The nanobody covers a face of the target built mostly from β-strands, together with the loops beside them. This face offers three things: exposed strand backbone, nonpolar side chains, and a rim of polar and positively charged residues. The target is an FeS cluster biogenesis domain-containing protein from Bacteroidota. Every structure and every effect described here is computed, resting on how a structure prediction model scores the interface; nothing is measured.

Target sequence: MKISQKAFEAFDQILREQDIPDASVRIYTVQGCCSPSLQMTVTNKPEPGDQKVEINGLAFYIDSMADAILADVIIDYGTNGFRLERTEKTDN

Starting nanobody sequence: QVQLVESGGGLVQPGGSLRLSCAASGFTFSNTVMNWYRQVPGQGLEWVTSINSEGNIEYADSVKGRFTVSRDNPKSTVSLQMNSLKPEDTGVYYCMAQRGGINLSFHWGQGTQVTVSS

Folding the sequences together gives this model.
Amino acid sequence: MKISQKAFEAFDQILREQDIPDASVRIYTVQGCCSPSLQMTVTNKPEPGDQKVEINGLAFYIDSMADAILADVIIDYGTNGFRLERTEKTDN
Amino acid sequence: QVQLVESGGGLVQPGGSLRLSCAASGFTFSNTVMNWYRQVPGQGLEWVTSINSEGNIEYADSVKGRFTVSRDNPKSTVSLQMNSLKPEDTGVYYCMAQRGGINLSFHWGQGTQVTVSS
Repeated sequence: MKISQKAFEAFDQILREQDIPDASVRIYTVQGCCSPSLQMTVTNKPEPGDQKVEINGLAFYIDSMADAILADVIIDYGTNGFRLERTEKTDN
Repeated sequence: QVQLVESGGGLVQPGGSLRLSCAASGFTFSNTVMNWYRQVPGQGLEWVTSINSEGNIEYADSVKGRFTVSRDNPKSTVSLQMNSLKPEDTGVYYCMAQRGGINLSFHWGQGTQVTVSS
């Protein structure tokens, strides 16, 4: 998983606005009607099997299926919120 | 239960047009950011466009001027008008709802196939 600078700033601001000590972002999957849904939540409690990832001081907990989905994805942030981009988009 | 159902895909020649539709249920549609994504064969997921709850729109550079997104909050639908289609637009198009509040949630439909081929 990679995140853009804009996504980092957005996550950082969200975490600073939380009432939770040691808040982190958890990225996980839930079974949808027809396919898994990717979800993000703010928490200070990881679940069993989560992988911990730290990016520039931001802590993420990622479940195994979400980790697989995000392997070739960069998380970006546009004017309308978070978005997922294919491949390792490091510039442009 | 959140549910998103895409429709309107098909086979079209280069330069042609298609209109995709996404029907949403199981959540408060008017407060979401709606997105279209596509998965191109052999490549990963690509963001195409988003439209927020106030009607503000953003497009990927690869589709600007050719694609138009719109939403109909009373009908809980989002649409994608695709004009001047190119072979590189071929893929499975997914509707995605991004819900805010206490938690951020990304919900996907099953997709609709778009094939642009001569």

Numbering is sequential along each chain and does not follow an antibody scheme.

In the starting complex, the binder's CDR3 lies along the target strand around Leu38 and Met40, with Leu104 and Phe106 pairing backbone to backbone with those two residues. Its CDR2 sits over target Asn80 and Arg83, where Asn52 hydrogen-bonds Asn80 and Glu58 forms a salt bridge with Arg83. Framework residues such as Tyr37 and Trp108 rest on target Leu84. Each question below makes changes to the running best, which at first is this starting nanobody.

### Positions 50 and 102

What happens with S50D/I102V? Ser50, in CDR2, hydrogen-bonds target Asn80. Ile102, in CDR3, has no steady contact with the target.

This design is predicted to bind more tightly than the starting nanobody, and it becomes the running best. Asp50 keeps the hydrogen bond to Asn80, rests against it, and adds a salt bridge with target Arg83. Val102 makes only slight contact with Gln18 and Val42. A negative charge facing an arginine is a likely source of the gain, though the two changes are not separated.

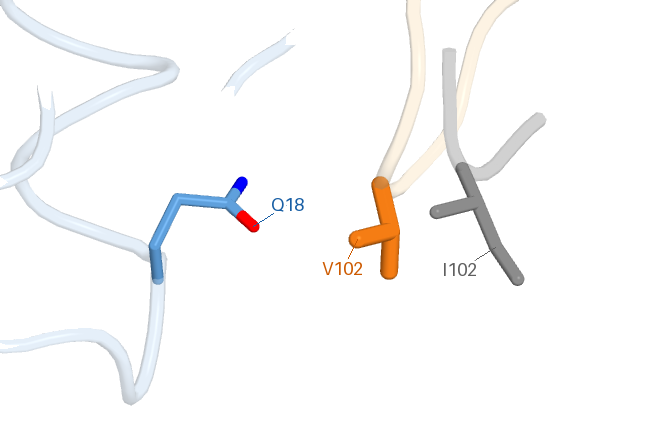
Close-up of I102V, with the old side chain in gray, the new one in orange and target residue Gln18 in blue. In every panel, a dashed line is a polar contact in that particular model; a bond that most other predictions lack is treated as absent in the text.

### Positions 56 and 105

Can N56Q/S105T add anything? Asn56, in CDR2, reaches target Asn80 with a hydrogen bond from its own backbone. Ser105, in CDR3, lightly touches Gln39 and Met40.

Predicted binding is unchanged, so the running best stays. Gln56 makes the same backbone hydrogen bond, and Thr105 touches the same two residues just as lightly. Since the contact at 56 comes from the backbone, the side chain there probably matters little.

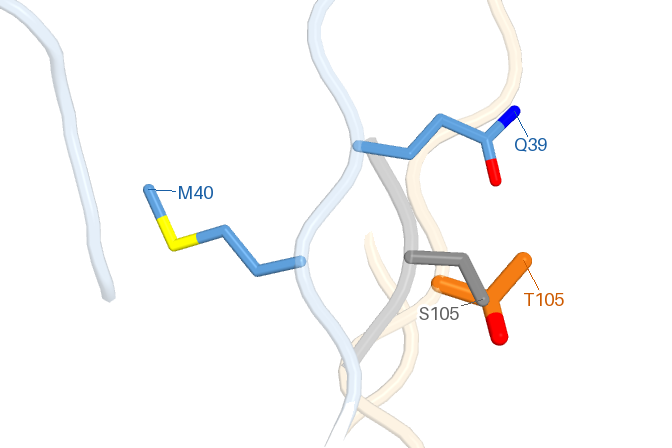
Close-up of S105T beside target residues Gln39 and Met40.

### Position 103

What does N103I do by itself? Asn103, in CDR3, hydrogen-bonds target Thr41, and the change swaps a polar side chain for a nonpolar one.

The predicted effect is close to nil, and the running best is kept. Ile103 gives up the hydrogen bond and only grazes Gln39, Met40 and Thr41. The lost polar contact and the new nonpolar touches may roughly cancel.

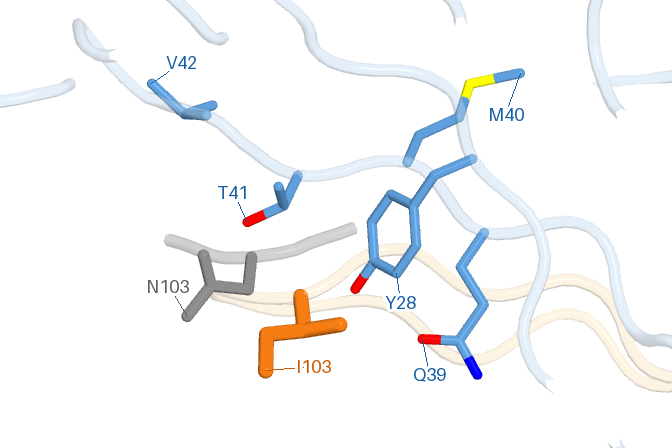
Close-up of N103I with target residues Tyr28, Gln39, Met40, Thr41 and Val42.

### Positions 103 and 104 together

And if the same change is joined by a second, as N103I/L104D? Asn103 again starts with its hydrogen bond to Thr41. Its neighbor Leu104 packs against Phe11, Met40 and Phe82 and pairs through its backbone with Met40.

The pair is predicted to strengthen binding, and it is carried forward. Ile103 now nestles among Phe11, Ile14, Val25, Met40, Thr41 and Val42, while Asp104 rests on Thr41. A nonpolar side chain suits such largely nonpolar surroundings, which is a plausible reason for the gain. N103I alone shows no such effect, so L104D matters here, whether by itself or only in company with Ile103.

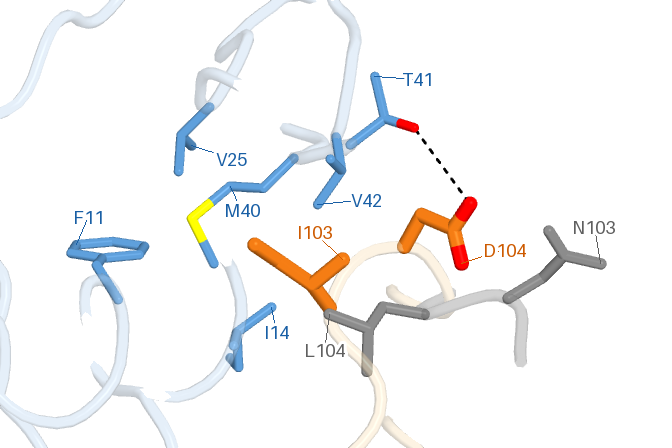
Close-up of N103I/L104D, the old binder laid onto the new pose, with target residues Phe11, Ile14, Val25, Met40, Thr41 and Val42.

### Positions 52 and 103

Would a larger side chain at 103 do more, in N52L/I103W? Asn52, in CDR2, hydrogen-bonds target Asn80 and packs against it. Ile103 fills the nonpolar site just described.

This design is predicted to bind far more weakly, and the running best stands. Trp103 keeps all the contacts of Ile103 and adds Leu15, so a count of neighbors does not explain the drop. Leu52, however, hardly meets Asn80, and a nonpolar side chain cannot replace the lost hydrogen bond. That may contribute, but the share of each change is unknown.

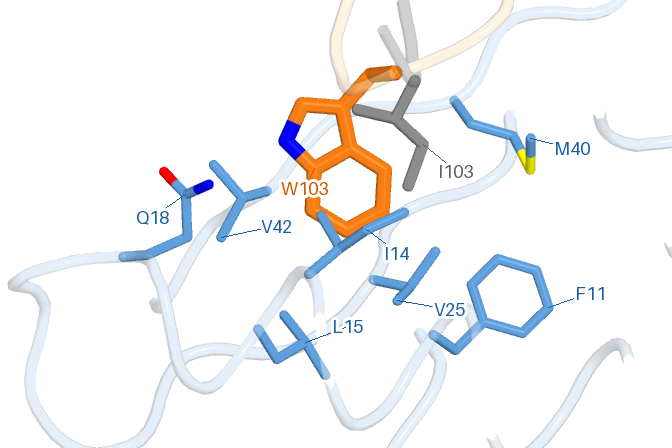
Close-up of I103W with target residues Phe11, Ile14, Leu15, Gln18, Val25, Met40 and Val42.

### Positions 50, 105 and 106

How does D50R/S105H/F106V fare? Asp50 hydrogen-bonds and packs on target Asn80. Ser105 lightly touches Gln39. Phe106, in CDR3, packs on Gln39 and Met40 and hydrogen-bonds Gln39 through its backbone.

Predicted binding is greatly reduced, and the design is set aside. The model gives no placement firm enough for new contacts to be read. With three changes at once, the loss cannot be pinned on any one of them.

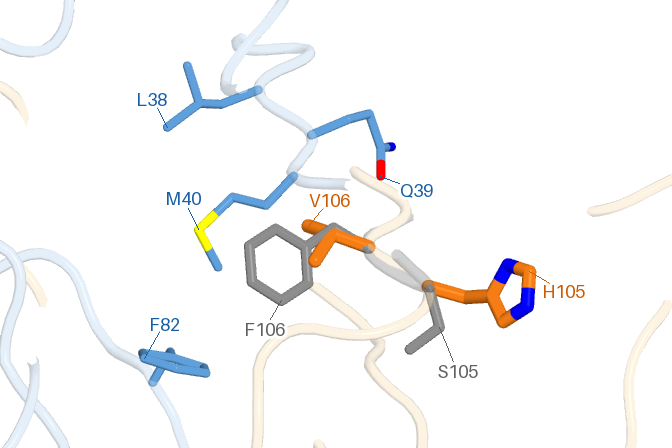
Close-up of F106V/S105H, the variant laid onto the earlier design's pose, with target residues Leu38, Gln39, Met40 and Phe82.

### Position 103 without a side chain

What if the side chain at 103 is removed, with I103G? In the running best, Ile103 packs on Phe11, Ile14, Val25, Met40, Thr41 and Val42.

The change is predicted to weaken binding, and Ile103 is retained. Gly103 only brushes Met40 and Thr41. Phe106 picks up packing on Leu38 and Phe82, yet this does not make up the difference. The likely reason is simple: glycine leaves the nonpolar site unfilled.

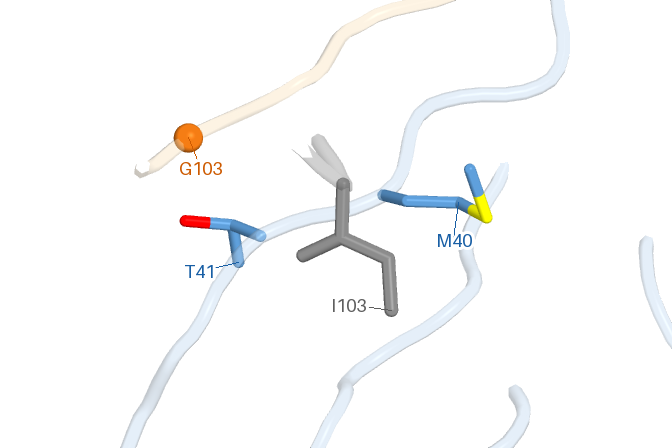
Close-up of I103G, the old binder laid onto the new pose, with target residues Met40 and Thr41.

### Positions 57 and 98

Do I57H/Q98A matter? Ile57, in CDR2, has slight contact with target Asn80. Gln98, at the start of CDR3, uses its side chain to hydrogen-bond the backbone of Phe82.

Predicted binding is about the same, and the running best does not move. His57 touches Asn80 as lightly as before, and Ala98 has no steady contact at all. The hydrogen bond from Gln98 therefore seems to contribute little, unless His57 hides a small loss.

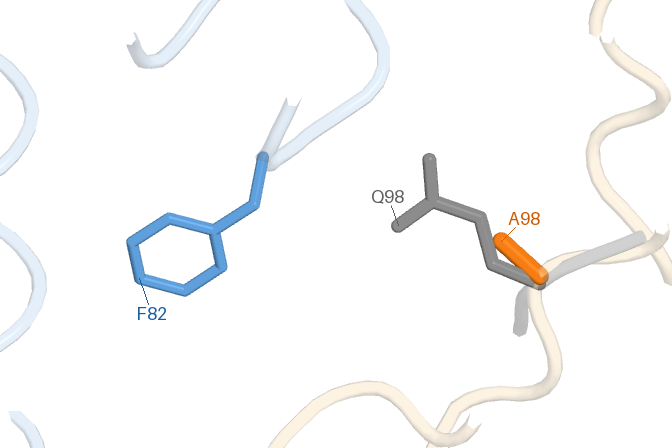
Close-up of Q98A beside target residue Phe82.

### Position 50

What does D50R do with nothing else altered? Asp50 hydrogen-bonds target Asn80 and packs against it, with Arg83 close by.

The predicted effect is strongly negative, so Asp50 remains. No trustworthy placement results, and new contacts cannot be described. Arginine is larger and reverses the charge, which would be unfavorable near the target's own Arg83. This one change is enough to produce a large predicted loss.

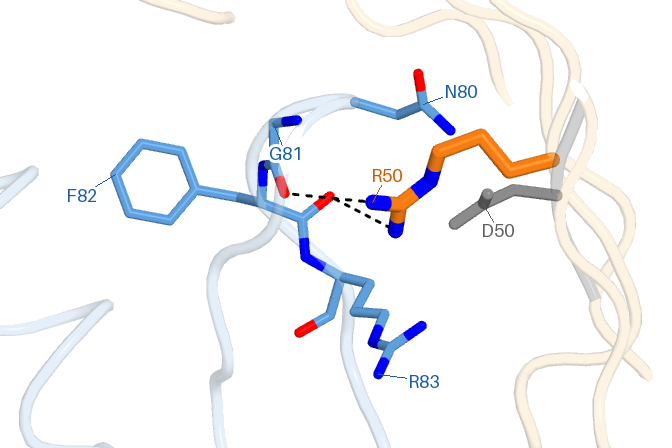
Close-up of D50R with target residues Asn80, Gly81, Phe82 and Arg83.

### Positions 50 and 52

Could the acidic residue sit two positions along, as in D50L/N52D? Asp50 and Asn52 both hydrogen-bond target Asn80 and pack on it.

The design is predicted to diminish binding severely, and neither change is kept. Again the model offers no dependable pose. Leucine at 50 can supply neither a charge nor a side-chain hydrogen bond, which may be part of the problem, but the effect of Asp52 is not isolated.

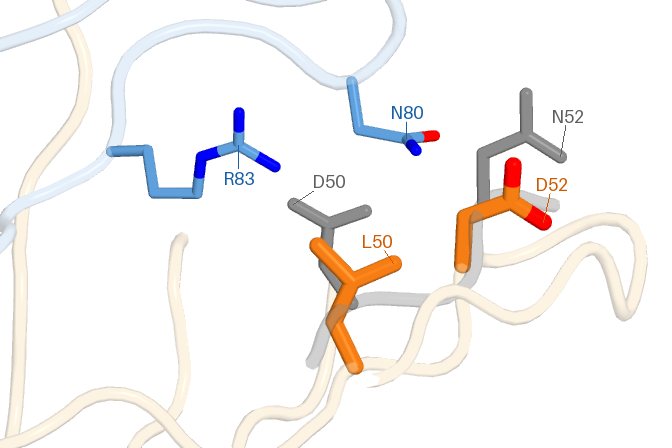
Close-up of D50L/N52D with target residues Asn80 and Arg83.

### Positions 51, 52 and 106

What comes of I51L/N52R/F106A? Ile51, in CDR2, only grazes target Asn80, while Asn52 hydrogen-bonds it. Phe106 packs on Gln39 and Met40 and makes a backbone hydrogen bond to Gln39.

Binding is predicted to be far weaker, and the running best holds. The binder cannot be placed with confidence. Alanine is much smaller than phenylalanine and would leave contact surface uncovered, a reasonable suspicion that three simultaneous changes cannot confirm.

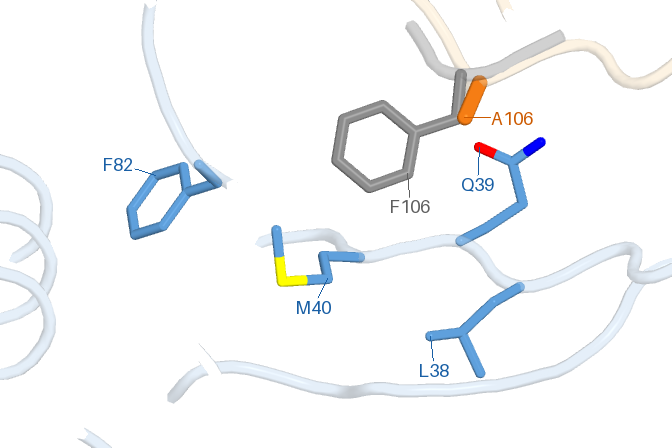
Close-up of F106A, the variant laid onto the earlier design's pose, with target residues Leu38, Gln39, Met40 and Phe82.

### Positions 50 and 104

Is charge needed at these two sites, or will D50N/D104Y serve? Asp50 hydrogen-bonds and packs on target Asn80, and Asp104 packs on Thr41.

Predicted binding is reduced, and both aspartates stay. Asn50 keeps the contacts with Asn80. Tyr104 gains packing on Ile14, Met40 and Phe82 and a backbone pairing with Met40, while framework contacts to Pro36 and Arg86 disappear. Losing the negative charge near Arg83 may hurt, but the contacts do not settle which change is responsible.

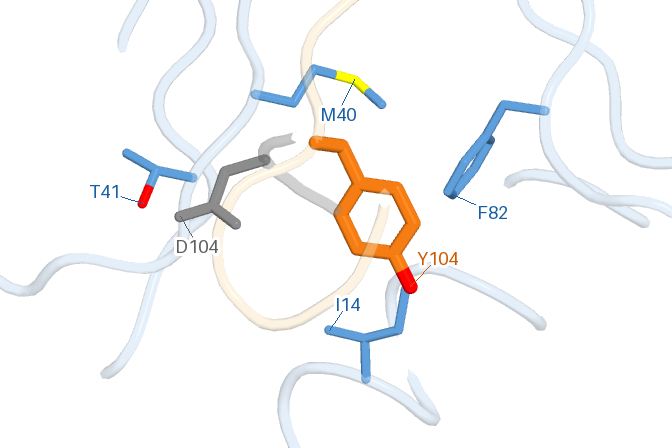
Close-up of D104Y with target residues Ile14, Met40, Thr41 and Phe82.

### Position 102

Can an idle position be put to work with V102D? Val102, in CDR3, has no steady contact with the target in the running best.

The predicted effect is positive, and Asp102 joins the running best. It hydrogen-bonds target Thr41 and packs on Val42. As this is the only change, the gain belongs to it, probably because a polar side chain can bond with the threonine where valine cannot.

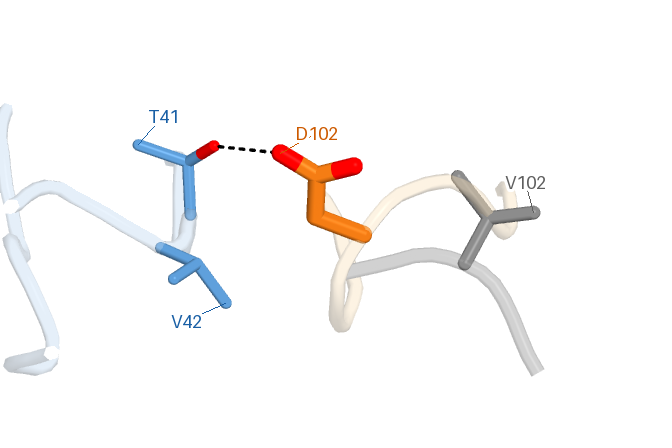
Close-up of V102D, the old binder laid onto the new pose, with target residues Thr41 and Val42.

### Position 106

Will another nonpolar side chain do at 106, as in F106L? Phe106 now packs on target Leu38, Met40, Phe82 and Leu84, and its backbone pairs with that of Leu38.

This design is predicted to bind far more weakly, so Phe106 stays. Leu106 packs only on Met40, and its backbone bonds to Gln39 instead. Asp104 also loses a hydrogen bond to the backbone of Phe82. Leucine is nonpolar too, so the likely shortfall is the broad aromatic ring.

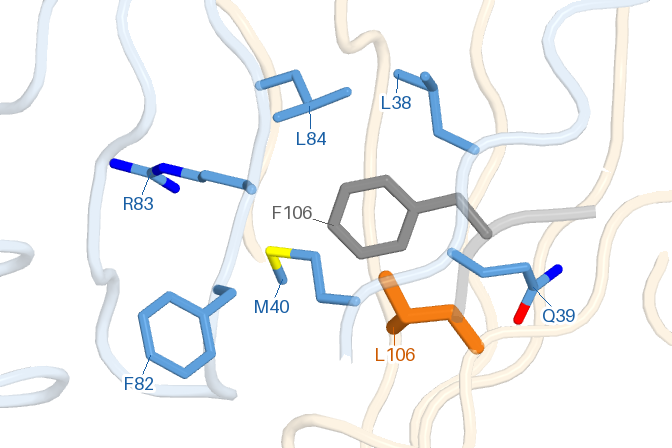
Close-up of F106L with target residues Leu38, Gln39, Met40, Phe82, Arg83 and Leu84.

### Positions 98, 99 and 104

What does Q98S/R99L/D104V bring? Gln98 hydrogen-bonds the backbone of target Phe82, and Arg99, also in CDR3, has no steady contact. Asp104 bonds to the backbone of Phe82, packs on its side chain, and pairs through its own backbone with Met40.

The three changes together are predicted to boost binding, and they are carried forward. Val104 keeps the backbone pairing and packs on Met40 and Phe82. Ser98 lightly touches Phe82, Leu99 touches nothing steadily, and Asp102 gains a hydrogen bond to the backbone of Val42. A nonpolar side chain between Met40 and Phe82 is a sensible explanation, but the changes are not tested apart.

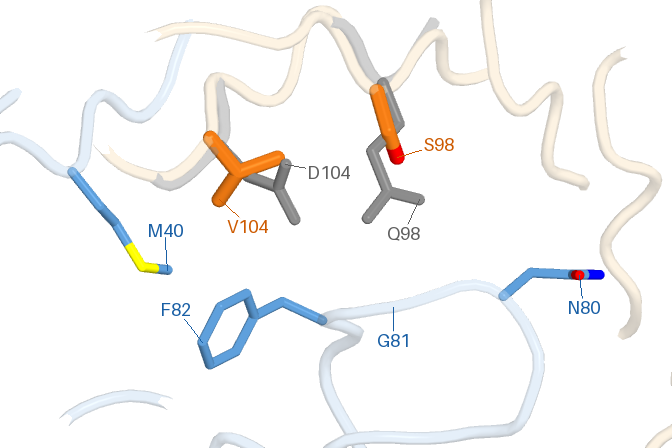
Close-up of D104V/Q98S with target residues Met40, Asn80, Gly81 and Phe82.

### Positions 56, 57 and 100

Does N56T/I57S/G100P alter anything? Asn56 makes its backbone hydrogen bond to target Asn80, Ile57 grazes the same residue, and Gly100, in CDR3, has no steady contact.

Predicted binding is essentially level, and the running best is retained. Thr56 and Ser57 repeat the old contacts, and Pro100 stays clear of the target. Two framework contacts, to Cys34 and Ser35, drop out without visible cost. These side chains probably do little at the interface.

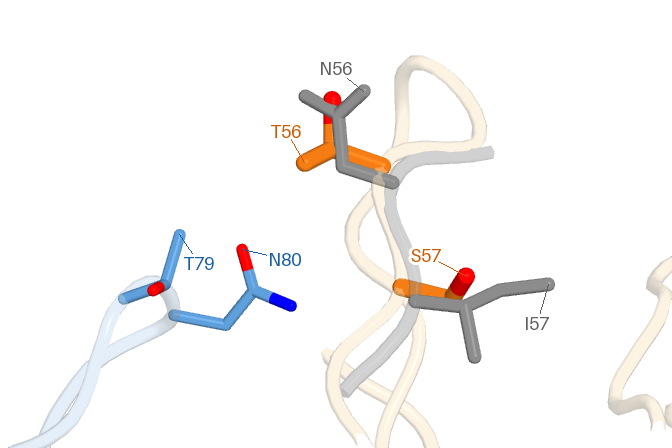
Close-up of N56T/I57S with target residues Thr79 and Asn80.

### Positions 102 and 103

Can other polar side chains stand in, with D102N/I103T? Asp102 hydrogen-bonds Thr41 and the backbone of Val42. Ile103 packs on Phe11, Ile14, Val25, Met40, Thr41, Val42 and Phe82.

Binding is predicted to fall sharply, and both residues are kept. Asn102 now only bonds to Gln18 through its backbone, and Thr103 barely meets Thr41. Threonine is smaller and more polar than isoleucine, so it probably fills the nonpolar site poorly. How much Asn102 adds to the loss is unclear.

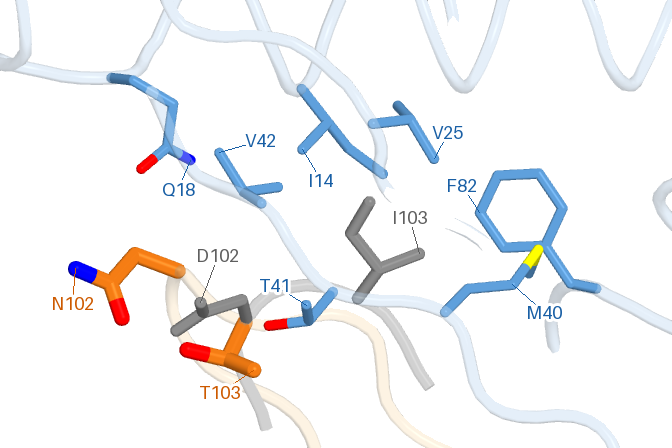
Close-up of I103T/D102N with target residues Ile14, Gln18, Val25, Met40, Thr41, Val42 and Phe82.

### Positions 56 and 57

What if N56T/I57S is made while Gly100 is left alone? The old contacts are the same: a backbone hydrogen bond from Asn56 to target Asn80 and a light touch from Ile57.

Predicted binding again shows no real shift, and the running best is unaltered. Thr56 and Ser57 preserve both contacts. Adding or omitting G100P thus makes no visible difference, which fits a residue that does not reach the target.

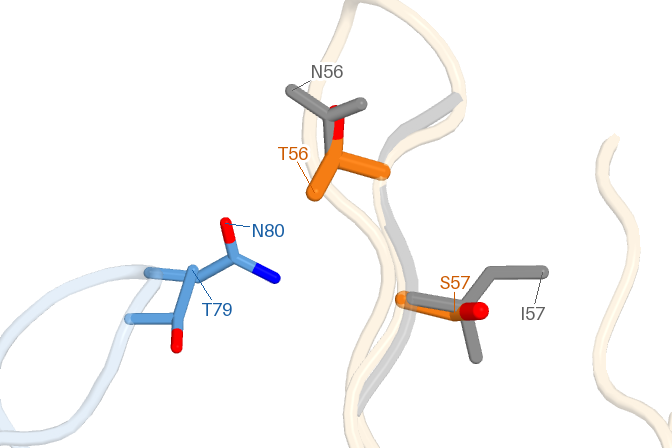
Close-up of N56T/I57S beside target residues Thr79 and Asn80, with Gly100 unchanged.

### Positions 52 and 106

Does an aromatic ring with a hydroxyl suit 106, in N52S/F106Y? Asn52 hydrogen-bonds and packs on target Asn80. Phe106 packs on Leu38, Met40, Phe82 and Leu84.

The design is predicted to weaken binding greatly, and it is not adopted. Tyr106 keeps every contact of Phe106 and adds hydrogen bonds to the backbone of Phe82 and Arg83, so the contacts at 106 do not explain the loss. Ser52 barely reaches Asn80, and its shorter side chain may be part of the answer, though the two changes remain entangled.

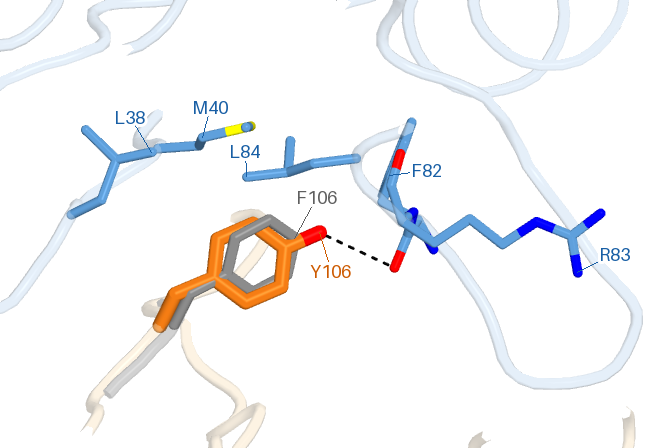
Close-up of F106Y with target residues Leu38, Met40, Phe82, Arg83 and Leu84.

### The best design and what the target wants

The overall best is the design that introduced Q98S/R99L/D104V. Relative to the starting nanobody it carries S50D/Q98S/R99L/I102D/N103I/L104V, and its predicted improvement over that start is large.

Final nanobody sequence: QVQLVESGGGLVQPGGSLRLSCAASGFTFSNTVMNWYRQVPGQGLEWVTDINSEGNIEYADSVKGRFTVSRDNPKSTVSLQMNSLKPEDTGVYYCMASLGGDIVSFHWGQGTQVTVSS

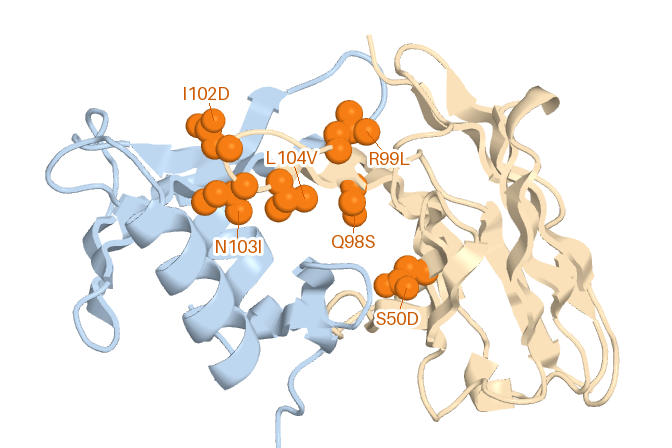
The whole final complex, target in pale blue and binder in pale orange, with the side chains that differ from the start shown as orange spheres.

The predictions favor a binder whose CDR3 lies along the target strand from Leu38 to Val42 and whose CDR2 reaches Asn80 and Arg83.

In CDR3, position 103 wants a mid-sized nonpolar side chain among Phe11, Ile14, Val25, Met40 and Val42. Isoleucine serves well once its neighbors allow it to settle there. Glycine alone is predicted to weaken binding, and threonine and tryptophan appear only in designs that lose heavily. Position 106 wants phenylalanine: leucine alone brings a large predicted loss, and valine, alanine and tyrosine all fall in poor designs alongside other changes. Position 102 favors aspartate, which can bond with Thr41. At 104, valine fits beside Met40 and Phe82, but aspartate also appears in an improved design, so the preference is less firm.

In CDR2, position 50 favors a small, negatively charged side chain near Asn80 and Arg83. Arginine there is predicted to be very damaging by itself, while leucine and asparagine are seen only in weaker combinations. Asn52 is best left in place: every design that replaces it does much worse, although always with another change present. Glu58, never varied, keeps a salt bridge with Arg83 and is worth preserving.

Positions 56 and 57 tolerate the substitutions tried, as does 105 when serine becomes threonine. They offer freedom for other needs rather than an obvious route to tighter predicted binding. The main things to avoid are positive charge at 50, an unfilled site at 103, and the loss of the phenylalanine ring at 106. More contacts are not a goal in themselves, since some designs that gain them are still predicted to bind more weakly.